Engineer: The site on this LexA family transcriptional regulator from Escherichia coli mixes greasy side chains with polar groups, exposed backbone and charges of both signs. How can an antibody Fv cover the greasy parts without stranding polar atoms away from water?

The target sequence: MTTLTQCQQQVLDMLISYQKERGFPPTNQEVATMLGYRSVNAAVEHLRALEKKGVITIKRGVARGITLHTAVPDDDRDGAGLTRSLM

The starting design, numbered sequentially along each chain: VH: QVQLQESGPGLVKPSETLSLTCTVSGYSITRFAYWNWIRQPFGKGLEWMGYISYSGTTDFNPSLKNRVTISRDTSKNQFSLKLSSVTAADTAVYYCARSMGLLLFDYWGQGTTVTVSS VL: DIQMTQSPSSLSASVGDRVTITCRASQDIEKDLNWYQQKPGKAPKLLIYYASHLESGVPSRFSGSGSGTDYTFTISSLQPEDIATYFCQQYYESPSTFGGGTKLEIK

Co-folded model of the target and the binder:
Amino acid sequence: MTTLTQCQQQVLDMLISYQKERGFPPTNQEVATMLGYRSVNAAVEHLRALEKKGVITIKRGVARGITLHTAVPDDDRDGAGLTRSLM
Amino acid sequence: QVQLQESGPGLVKPSETLSLTCTVSGYSITRFAYWNWIRQPFGKGLEWMGYISYSGTTDFNPSLKNRVTISRDTSKNQFSLKLSSVTAADTAVYYCARSMGLLLFDYWGQGTTVTVSS
Amino acid sequence: DIQMTQSPSSLSASVGDRVTITCRASQDIEKDLNWYQQKPGKAPKLLIYYASHLESGVPSRFSGSGSGTDYTFTISSLQPEDIATYFCQQYYESPSTFGGGTKLEIK
């Protein structure tokens, strides 16, 4: 099983929380702001680390192109095929 | 314009509970952020104690042996530290600090000295 | 816990000197490292995040570098106002931990 560092888990938890509240993933700039970073490139390095571990996919050149692959609690409303690859 | 200010007793007797409050202005503690306690014993380095998040979740330094509790009062825009069973080793300057999604402490209180003495 | 070994513990230098401070982590921390400045009687101030990125408003004479376990903080030309203690901090794993600090003085 893939194990995330605490830093990686914090980034992932932020992505999950954002999408749960908003219904869509954050942009790279929004990720940087929420991490406390001024640099978008530094934020993207954290996102790529998560992608390398298989917990997200990032579509390049697409605003809001982050797809979560973690076990998200189902609210029993959504049968749309969320992938639970980390479980 | 985010400002943090620690308050609480500066003297605590051994075995009792240290209790501090951080008052936050210019930013709601229910907005996205993490609210940390960090201490610095005299002449020593900094020690992260734990946080309470914008959603009320907590995380604590295991080195504090479950003596630490962090809570909040959203109506007063405050968060608080309790450290039980204190000894002289708990004498330090205590800071409250904000971080965003990672533990980068961008705003700090001025610090408050707590002395544990009989 | 990840131990941060900071060296030297103190340093004396002249205005205009290049100053170098190091932190070694007890394991790979993948650049999850910050540098702080703490002036006497004040709270720490964040200078550098993610090993090498300057925080807003920080003068360009400050820089950071490194990867893996070895990280370096540099002041390219020391100024009188740079008298302070400097700390590294890792946020790779909980609990976040700090180096022991480097007290910087001006000759």

Analyst: Each step is judged against the working design, the best so far. All structures and binding effects here are computed estimates, untested by experiment.

Engineer: Take leucine in place of heavy-chain Phe32, phenylalanine in place of heavy-chain Met100 and light-chain Tyr50, and tyrosine in place of light-chain Glu55.

Analyst: That ranks far worse. No reliable pose emerges, so blame cannot be assigned. The original heavy-chain pair covers the target's Met14 and Met34 through Gly36. The light-chain changes remove a hydrogen-bond donor to target Glu45 and the charge paired with target Arg38.

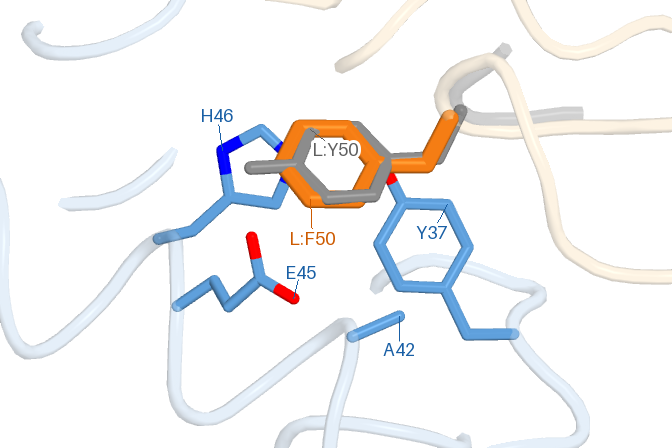
Phenylalanine in place of light-chain Tyr50 near target Tyr37, Ala42, Glu45 and His46, with the old side chain gray, the new orange and the target blue. Dashes in these pictures mark polar contacts in a single prediction; some don't hold up in repeat predictions, and the text doesn't count them.

Engineer: What about asparagine in place of light-chain Tyr91, in CDR-L3?

Analyst: It is much less likely to bind, by the model, and finds no dependable placement. Tyrosine rests against the target's Cys7 and hydrogen-bonds to its Tyr37. A short, polar amide probably cannot fill the ring's space.

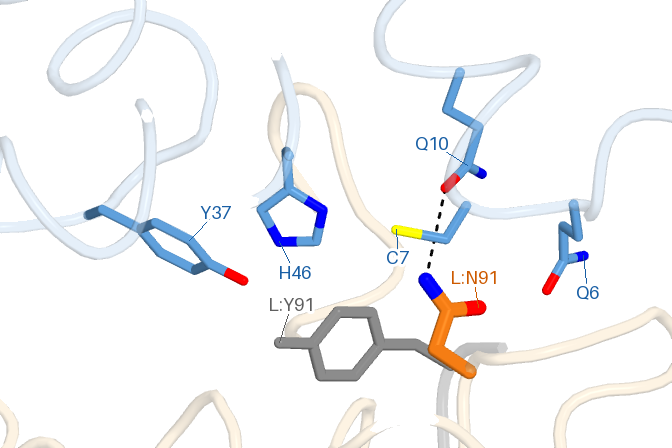
Asparagine in place of light-chain Tyr91, near target Cys7, Tyr37 and His46.

Engineer: Next, lysine in place of heavy-chain Leu104, tyrosine in place of light-chain Glu55 and asparagine in place of light-chain Glu93?

Analyst: The trio comes out far behind in the prediction, with its docking uncertain. A charge replaces the leucine lying against target Tyr37, while the glutamates engaging target Arg38, Thr5 and Gln6 go. Any of these could matter.

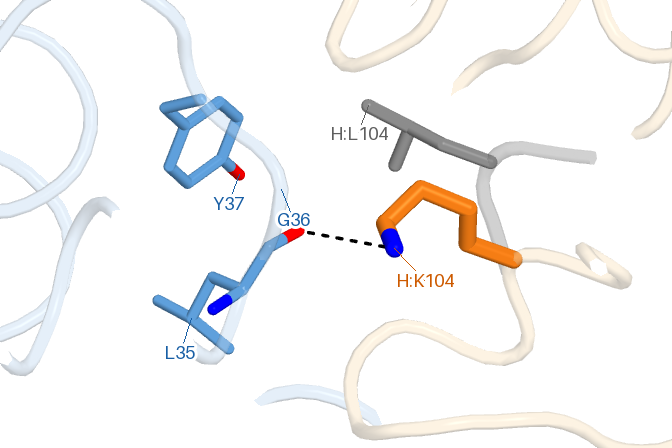
Lysine in place of heavy-chain Leu104, near target Leu35, Gly36 and Tyr37.

Engineer: Suppose the heavy chain takes glycine in place of Asp59, leucine in place of Gly101 and phenylalanine in place of Leu102, with aspartate in place of light-chain Glu55.

Analyst: This is expected to reduce affinity sharply. Aspartate keeps the salt bridge to target Arg38, but the bulkier CDR-H3 loses its backbone hydrogen bonds to target Met34 and Leu35. The pose shifts, and light-chain Lys31 parts from target Glu45. Added bulk may be displacing the loop.

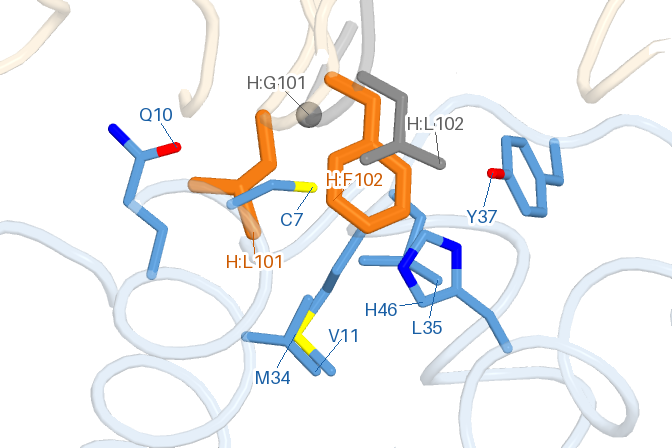
Leucine in place of heavy-chain Gly101 and phenylalanine in place of Leu102, near target Gln10, Val11, Leu35 and Tyr37.

Engineer: And phenylalanine in place of heavy-chain Asp59, proline in place of light-chain Asp32 and lysine in place of light-chain Ser94?

Analyst: They rank much worse, without a trustworthy pose. Originally Asp32 touches target Cys7, Ser94 touches target Gln6, and Asp59 only grazes that glutamine. Proline could distort CDR-L1, or the larger residues could crowd the site.

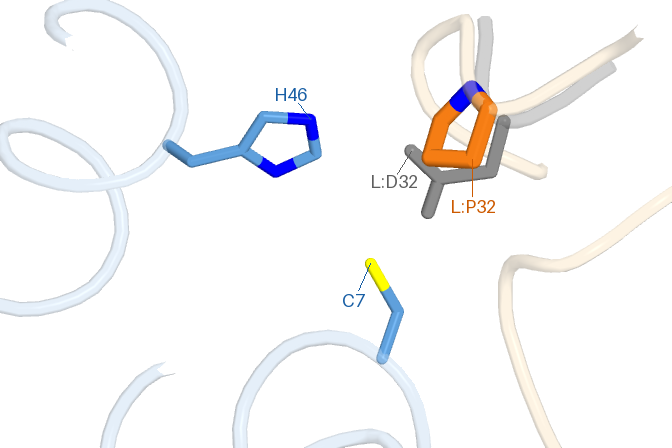
Proline in place of light-chain Asp32, laid onto the earlier pose near target Cys7 and His46.

Engineer: Consider threonine in place of heavy-chain Leu102, phenylalanine in place of light-chain Tyr91 and aspartate in place of light-chain Tyr92.

Analyst: These come out ahead in the prediction and enter the working design. Threonine covers less surface but still hydrogen-bonds to the target's Leu35 backbone. Phenylalanine gives up the bond to target Tyr37 and fits against target Cys7 and His46. Aspartate keeps the backbone bonds to target Gln6 and Cys7, which need no particular side chain.

Elsewhere, heavy-chain Gly101 and light-chain Glu30 gain hydrogen bonds to target Gln10 and Gln8, respectively, while light-chain Tyr50 loses its bond to Glu45. No single change can claim the credit.

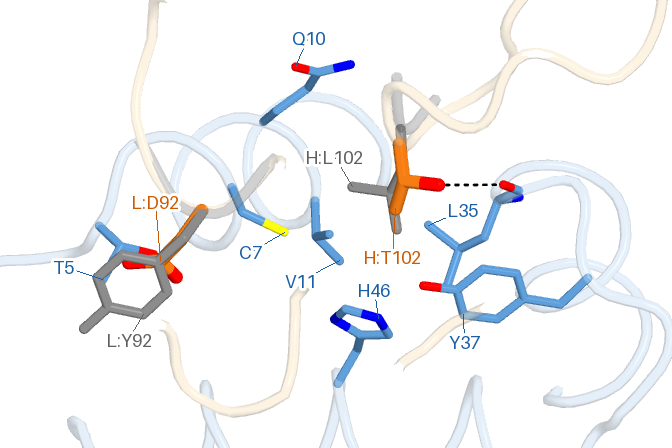
Threonine in place of heavy-chain Leu102 and aspartate in place of light-chain Tyr92, near target Thr5, Cys7, Leu35 and Tyr37.

Engineer: How does proline in place of heavy-chain Gly101, in CDR-H3, fare?

Analyst: By the model, it is far less likely to bind. Glycine's backbone hydrogen-bonds to target Gln10 and Met34, whereas proline merely brushes them. Proline lacks an amide hydrogen and restricts the backbone, which plausibly costs those bonds with nothing to compensate here.

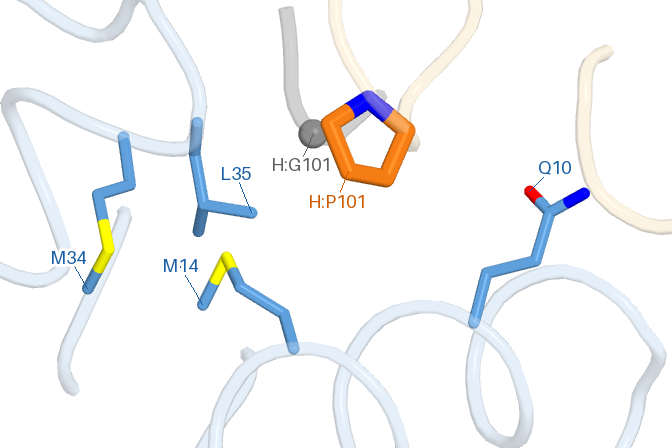
Proline in place of heavy-chain Gly101, near target Gln10, Met14, Met34 and Leu35.

Engineer: Now the heavy chain has leucine in place of Phe32, isoleucine in place of Tyr54 and threonine in place of Leu103, with glutamine in place of light-chain Asp92.

Analyst: The set ranks far worse. Contacts at the changed positions hardly differ and explain little. The losses lie elsewhere: heavy-chain Gly101's bond to target Gln10, and the packing of light-chain Tyr49 and Tyr50 against target Ser39 and Tyr37, respectively.

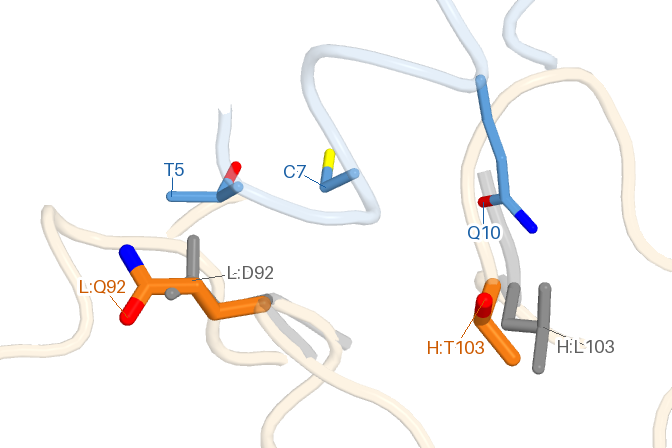
Glutamine in place of light-chain Asp92 and threonine in place of heavy-chain Leu103, near target Thr5, Cys7 and Gln10.

Engineer: What of glutamate in place of light-chain Tyr50, in CDR-L2?

Analyst: A large drop in affinity is expected. Tyrosine lies across the target's Tyr37, Ala42, Glu45 and His46. Glutamate hydrogen-bonds to Tyr37 and His46 but brings negative charge close to Glu45, and heavy-chain Thr102 lets go of target Leu35. Repulsion and the missing ring probably outweigh the new bonds.

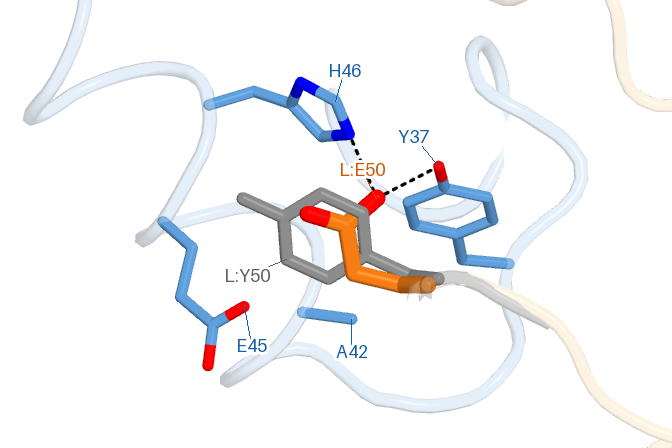
Glutamate in place of light-chain Tyr50, near target Tyr37, Ala42, Glu45 and His46.

Engineer: And leucine in place of light-chain Phe91?

Analyst: It falls far behind in the prediction. Leucine keeps target Cys7 but misses His46, and despite some new contacts elsewhere, CDR-H3 loses hydrogen bonds to target Gln10 and Leu35. Since asparagine also fares poorly, the position seems to need a ring's shape as well as its greasiness.

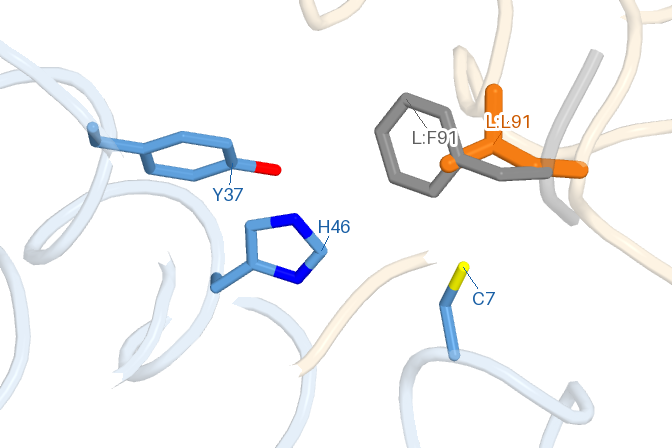
Leucine in place of light-chain Phe91, near target Cys7, Tyr37 and His46.

Engineer: Take tyrosine in place of light-chain His53, in CDR-L2.

Analyst: That is expected to enhance affinity, and the working design adopts it. Histidine touches target Ser39 and Ala42, hydrogen-bonding to the serine. Tyrosine gives up that bond but keeps both contacts, adds target Asn41 and hydrogen-bonds to Glu45. Its longer reach likely suits this helix, placing a neutral donor beside the acid.

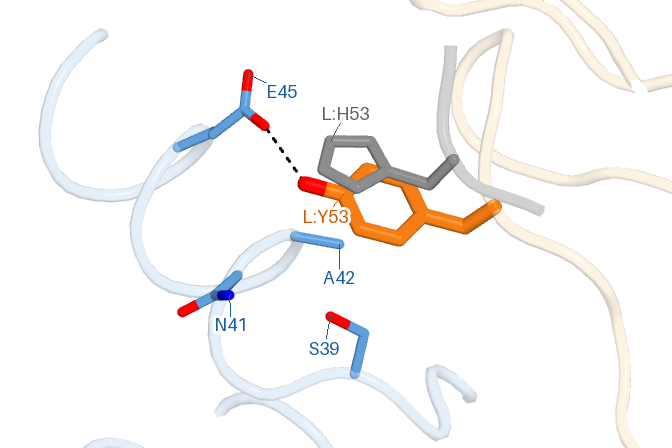
Tyrosine in place of light-chain His53, near target Ser39, Asn41, Ala42 and Glu45.

Engineer: Then threonine in place of that light-chain Tyr53?

Analyst: It ranks much worse. Threonine scarcely reaches target Ser39 and Ala42, and loses Asn41 and Glu45. Light-chain Tyr50 picks up a bond to Glu45, apparently too little to offset the lost coverage.

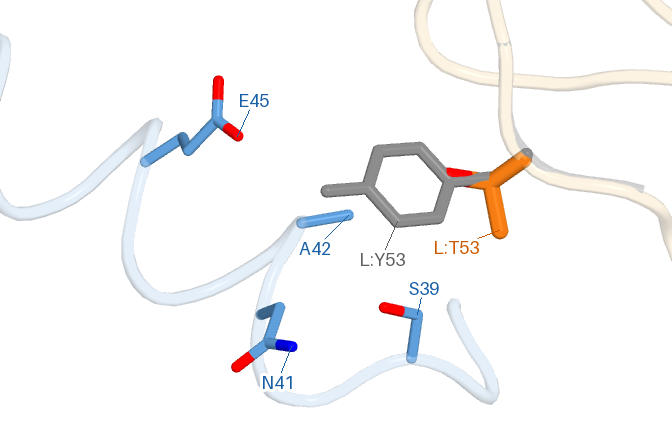
Threonine in place of light-chain Tyr53, near target Ser39, Asn41, Ala42 and Glu45.

Engineer: What about tryptophan in place of heavy-chain Tyr27, valine in place of heavy-chain Phe32 and proline in place of light-chain Glu55?

Analyst: The model makes this less likely to bind. Neither residue at 27 holds a contact. Valine loses phenylalanine's hydrophobic contacts with target Met14, Met34, Leu82 and Leu86, and proline loses the Arg38 salt bridge. Either loss could be responsible.

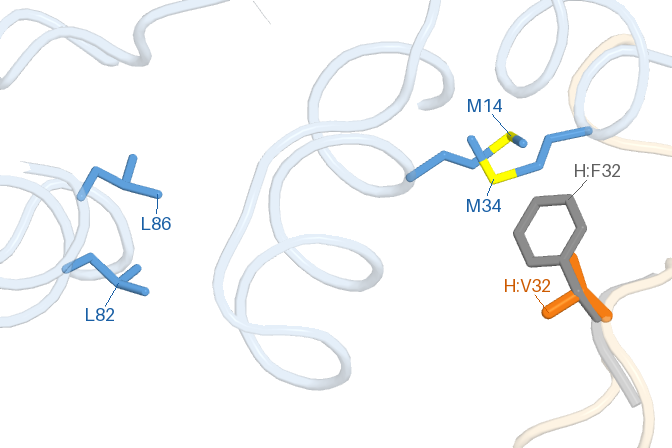
Valine in place of heavy-chain Phe32, near target Met14, Met34, Leu82 and Leu86.

Engineer: And proline in place of heavy-chain Gly101 on the present working design?

Analyst: It comes out far behind in the prediction. Proline now nestles against target Gln10, Val11, Met14 and Leu35, but both of glycine's hydrogen bonds vanish. Heavy-chain Phe32 also leaves target Met34, and Thr102 stops packing against Leu35. The new packing seems insufficient compensation.

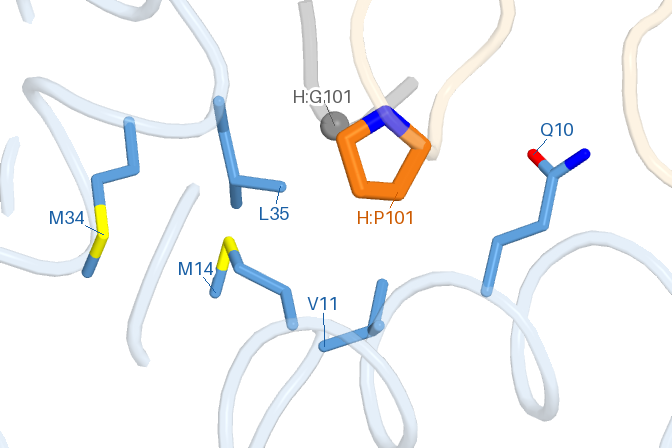
Proline in place of heavy-chain Gly101, near target Gln10, Val11, Met14 and Leu35.

Engineer: Next, leucine in place of heavy-chain Tyr51, aspartate in place of light-chain Tyr49 and lysine in place of light-chain Glu93?

Analyst: Together they rank far worse, and the model cannot place the antibody reliably. Tyr49, a framework residue, normally leans on target Tyr37 and hydrogen-bonds to the Arg38 and Ser39 backbone, probably beyond aspartate's reach. Yet the charge reversal beside target Thr5, or losing Tyr51 near target Gln10, could contribute.

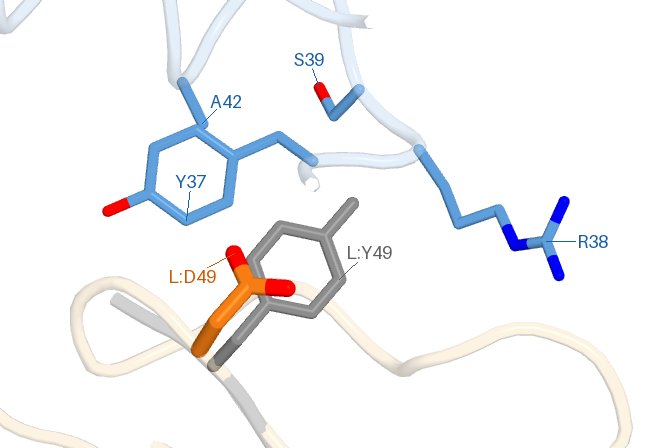
Aspartate in place of light-chain Tyr49, near target Tyr37, Arg38 and Ser39.

Engineer: Suppose valine in place of heavy-chain Phe32, glutamine in place of heavy-chain Tyr54, lysine in place of light-chain Asp32 and tryptophan in place of light-chain Phe91.

Analyst: Binding is much less likely, by the model, and no convincing pose appears. The heavy chain sheds two rings that touch target Leu82, while two larger light-chain residues may crowd target Cys7. Their effects cannot be separated.

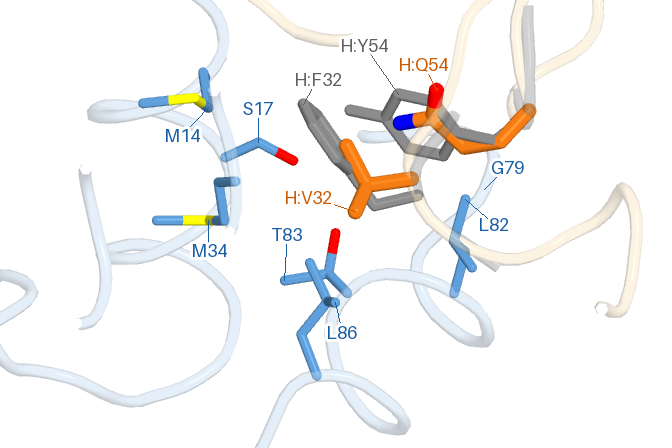
Valine in place of heavy-chain Phe32 and glutamine in place of Tyr54, laid onto the earlier pose near target Met14, Met34 and Leu82.

Engineer: How about serine in place of heavy-chain Thr102, valine in place of light-chain Tyr53 and asparagine in place of light-chain Glu93?

Analyst: They are expected to reduce affinity greatly. Serine preserves the bond to target Leu35, but valine touches only target Ser39, and asparagine loses the Gln6 backbone bond. Shortening position 53 echoes the threonine result, though it is not isolated here.

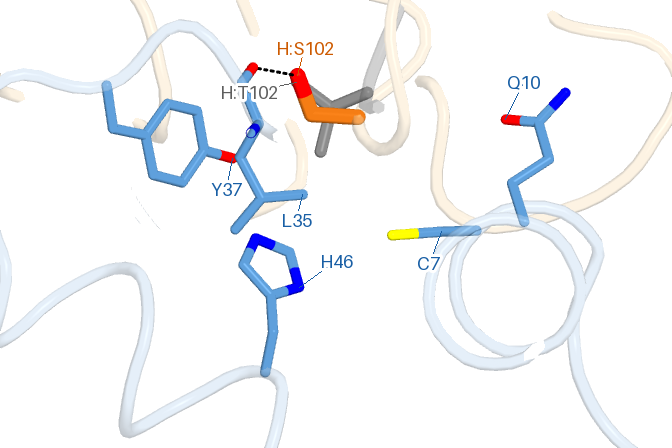
Serine in place of heavy-chain Thr102, near target Leu35 and Tyr37.

Engineer: Take proline in place of heavy-chain Gly101, with asparagine in place of heavy-chain Asp59, heavy-chain Leu104 and light-chain Asp32.

Analyst: This ranks better and becomes the working design. Proline again forfeits glycine's bonds, but heavy-chain Tyr51 now hydrogen-bonds to target Gln10. Asn104 trades leucine's packing against target Tyr37 for a bond to the Leu35 backbone, while heavy-chain Thr102 switches its bond from Leu35 to Tyr37. Asn32 still touches target Cys7, and Asn59 makes no lasting contact. The rearranged network may be what accommodates proline, though no change is individually credited.

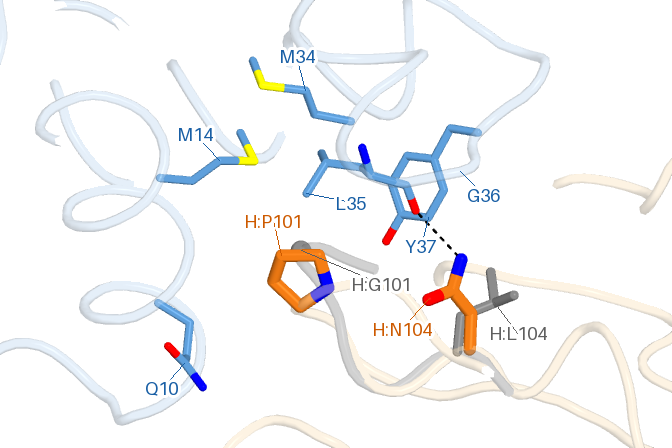
Proline in place of heavy-chain Gly101 and asparagine in place of Leu104, near target Gln10, Met34, Leu35 and Tyr37.

Engineer: Which design is best overall?

Analyst: That last one, which ranks far better than the start and has a confidently predicted interface.

Its sequence: VH: QVQLQESGPGLVKPSETLSLTCTVSGYSITRFAYWNWIRQPFGKGLEWMGYISYSGTTNFNPSLKNRVTISRDTSKNQFSLKLSSVTAADTAVYYCARSMPTLNFDYWGQGTTVTVSS VL: DIQMTQSPSSLSASVGDRVTITCRASQDIEKNLNWYQQKPGKAPKLLIYYASYLESGVPSRFSGSGSGTDYTFTISSLQPEDIATYFCQQFDESPSTFGGGTKLEIK

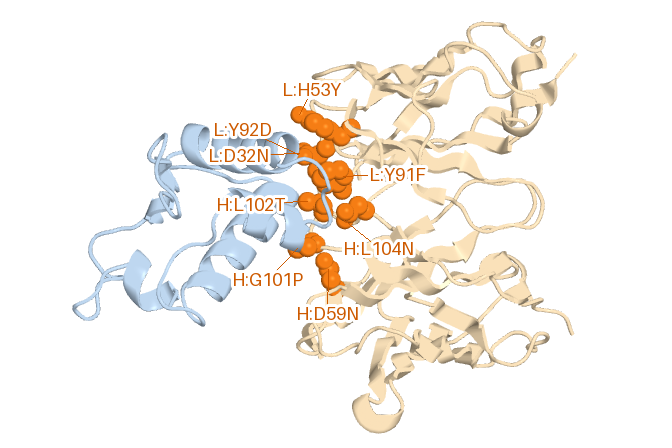
The whole final complex, with the target pale blue, the binder pale orange and side chains differing from the start as orange spheres.

Engineer: What does this target want from a binder?

Analyst: The predictions favor light-chain aromatics: phenylalanine at 91 against target Cys7 and His46, and tyrosines at 50 and 53 over the helix carrying Ala42 and Glu45. Single changes support these three most directly. The best design also keeps light-chain Tyr49 at the target's Tyr37 to Ser39 loop, Lys31 paired with target Glu45, and position 92's backbone bonded to target Gln6 and Cys7.

On the heavy chain, they favor hydrophobic Phe32 and Met100 over target Met14, Met34 and Leu35, with polar partners for target Gln10, Tyr37 and the Leu35 backbone, here Tyr51, Thr102 and Asn104. That evidence comes from combined changes.

They disfavor shrinking the light-chain rings, putting an acid beside target Glu45, and introducing proline at heavy-chain 101 without replacing the hydrogen bonds it removes.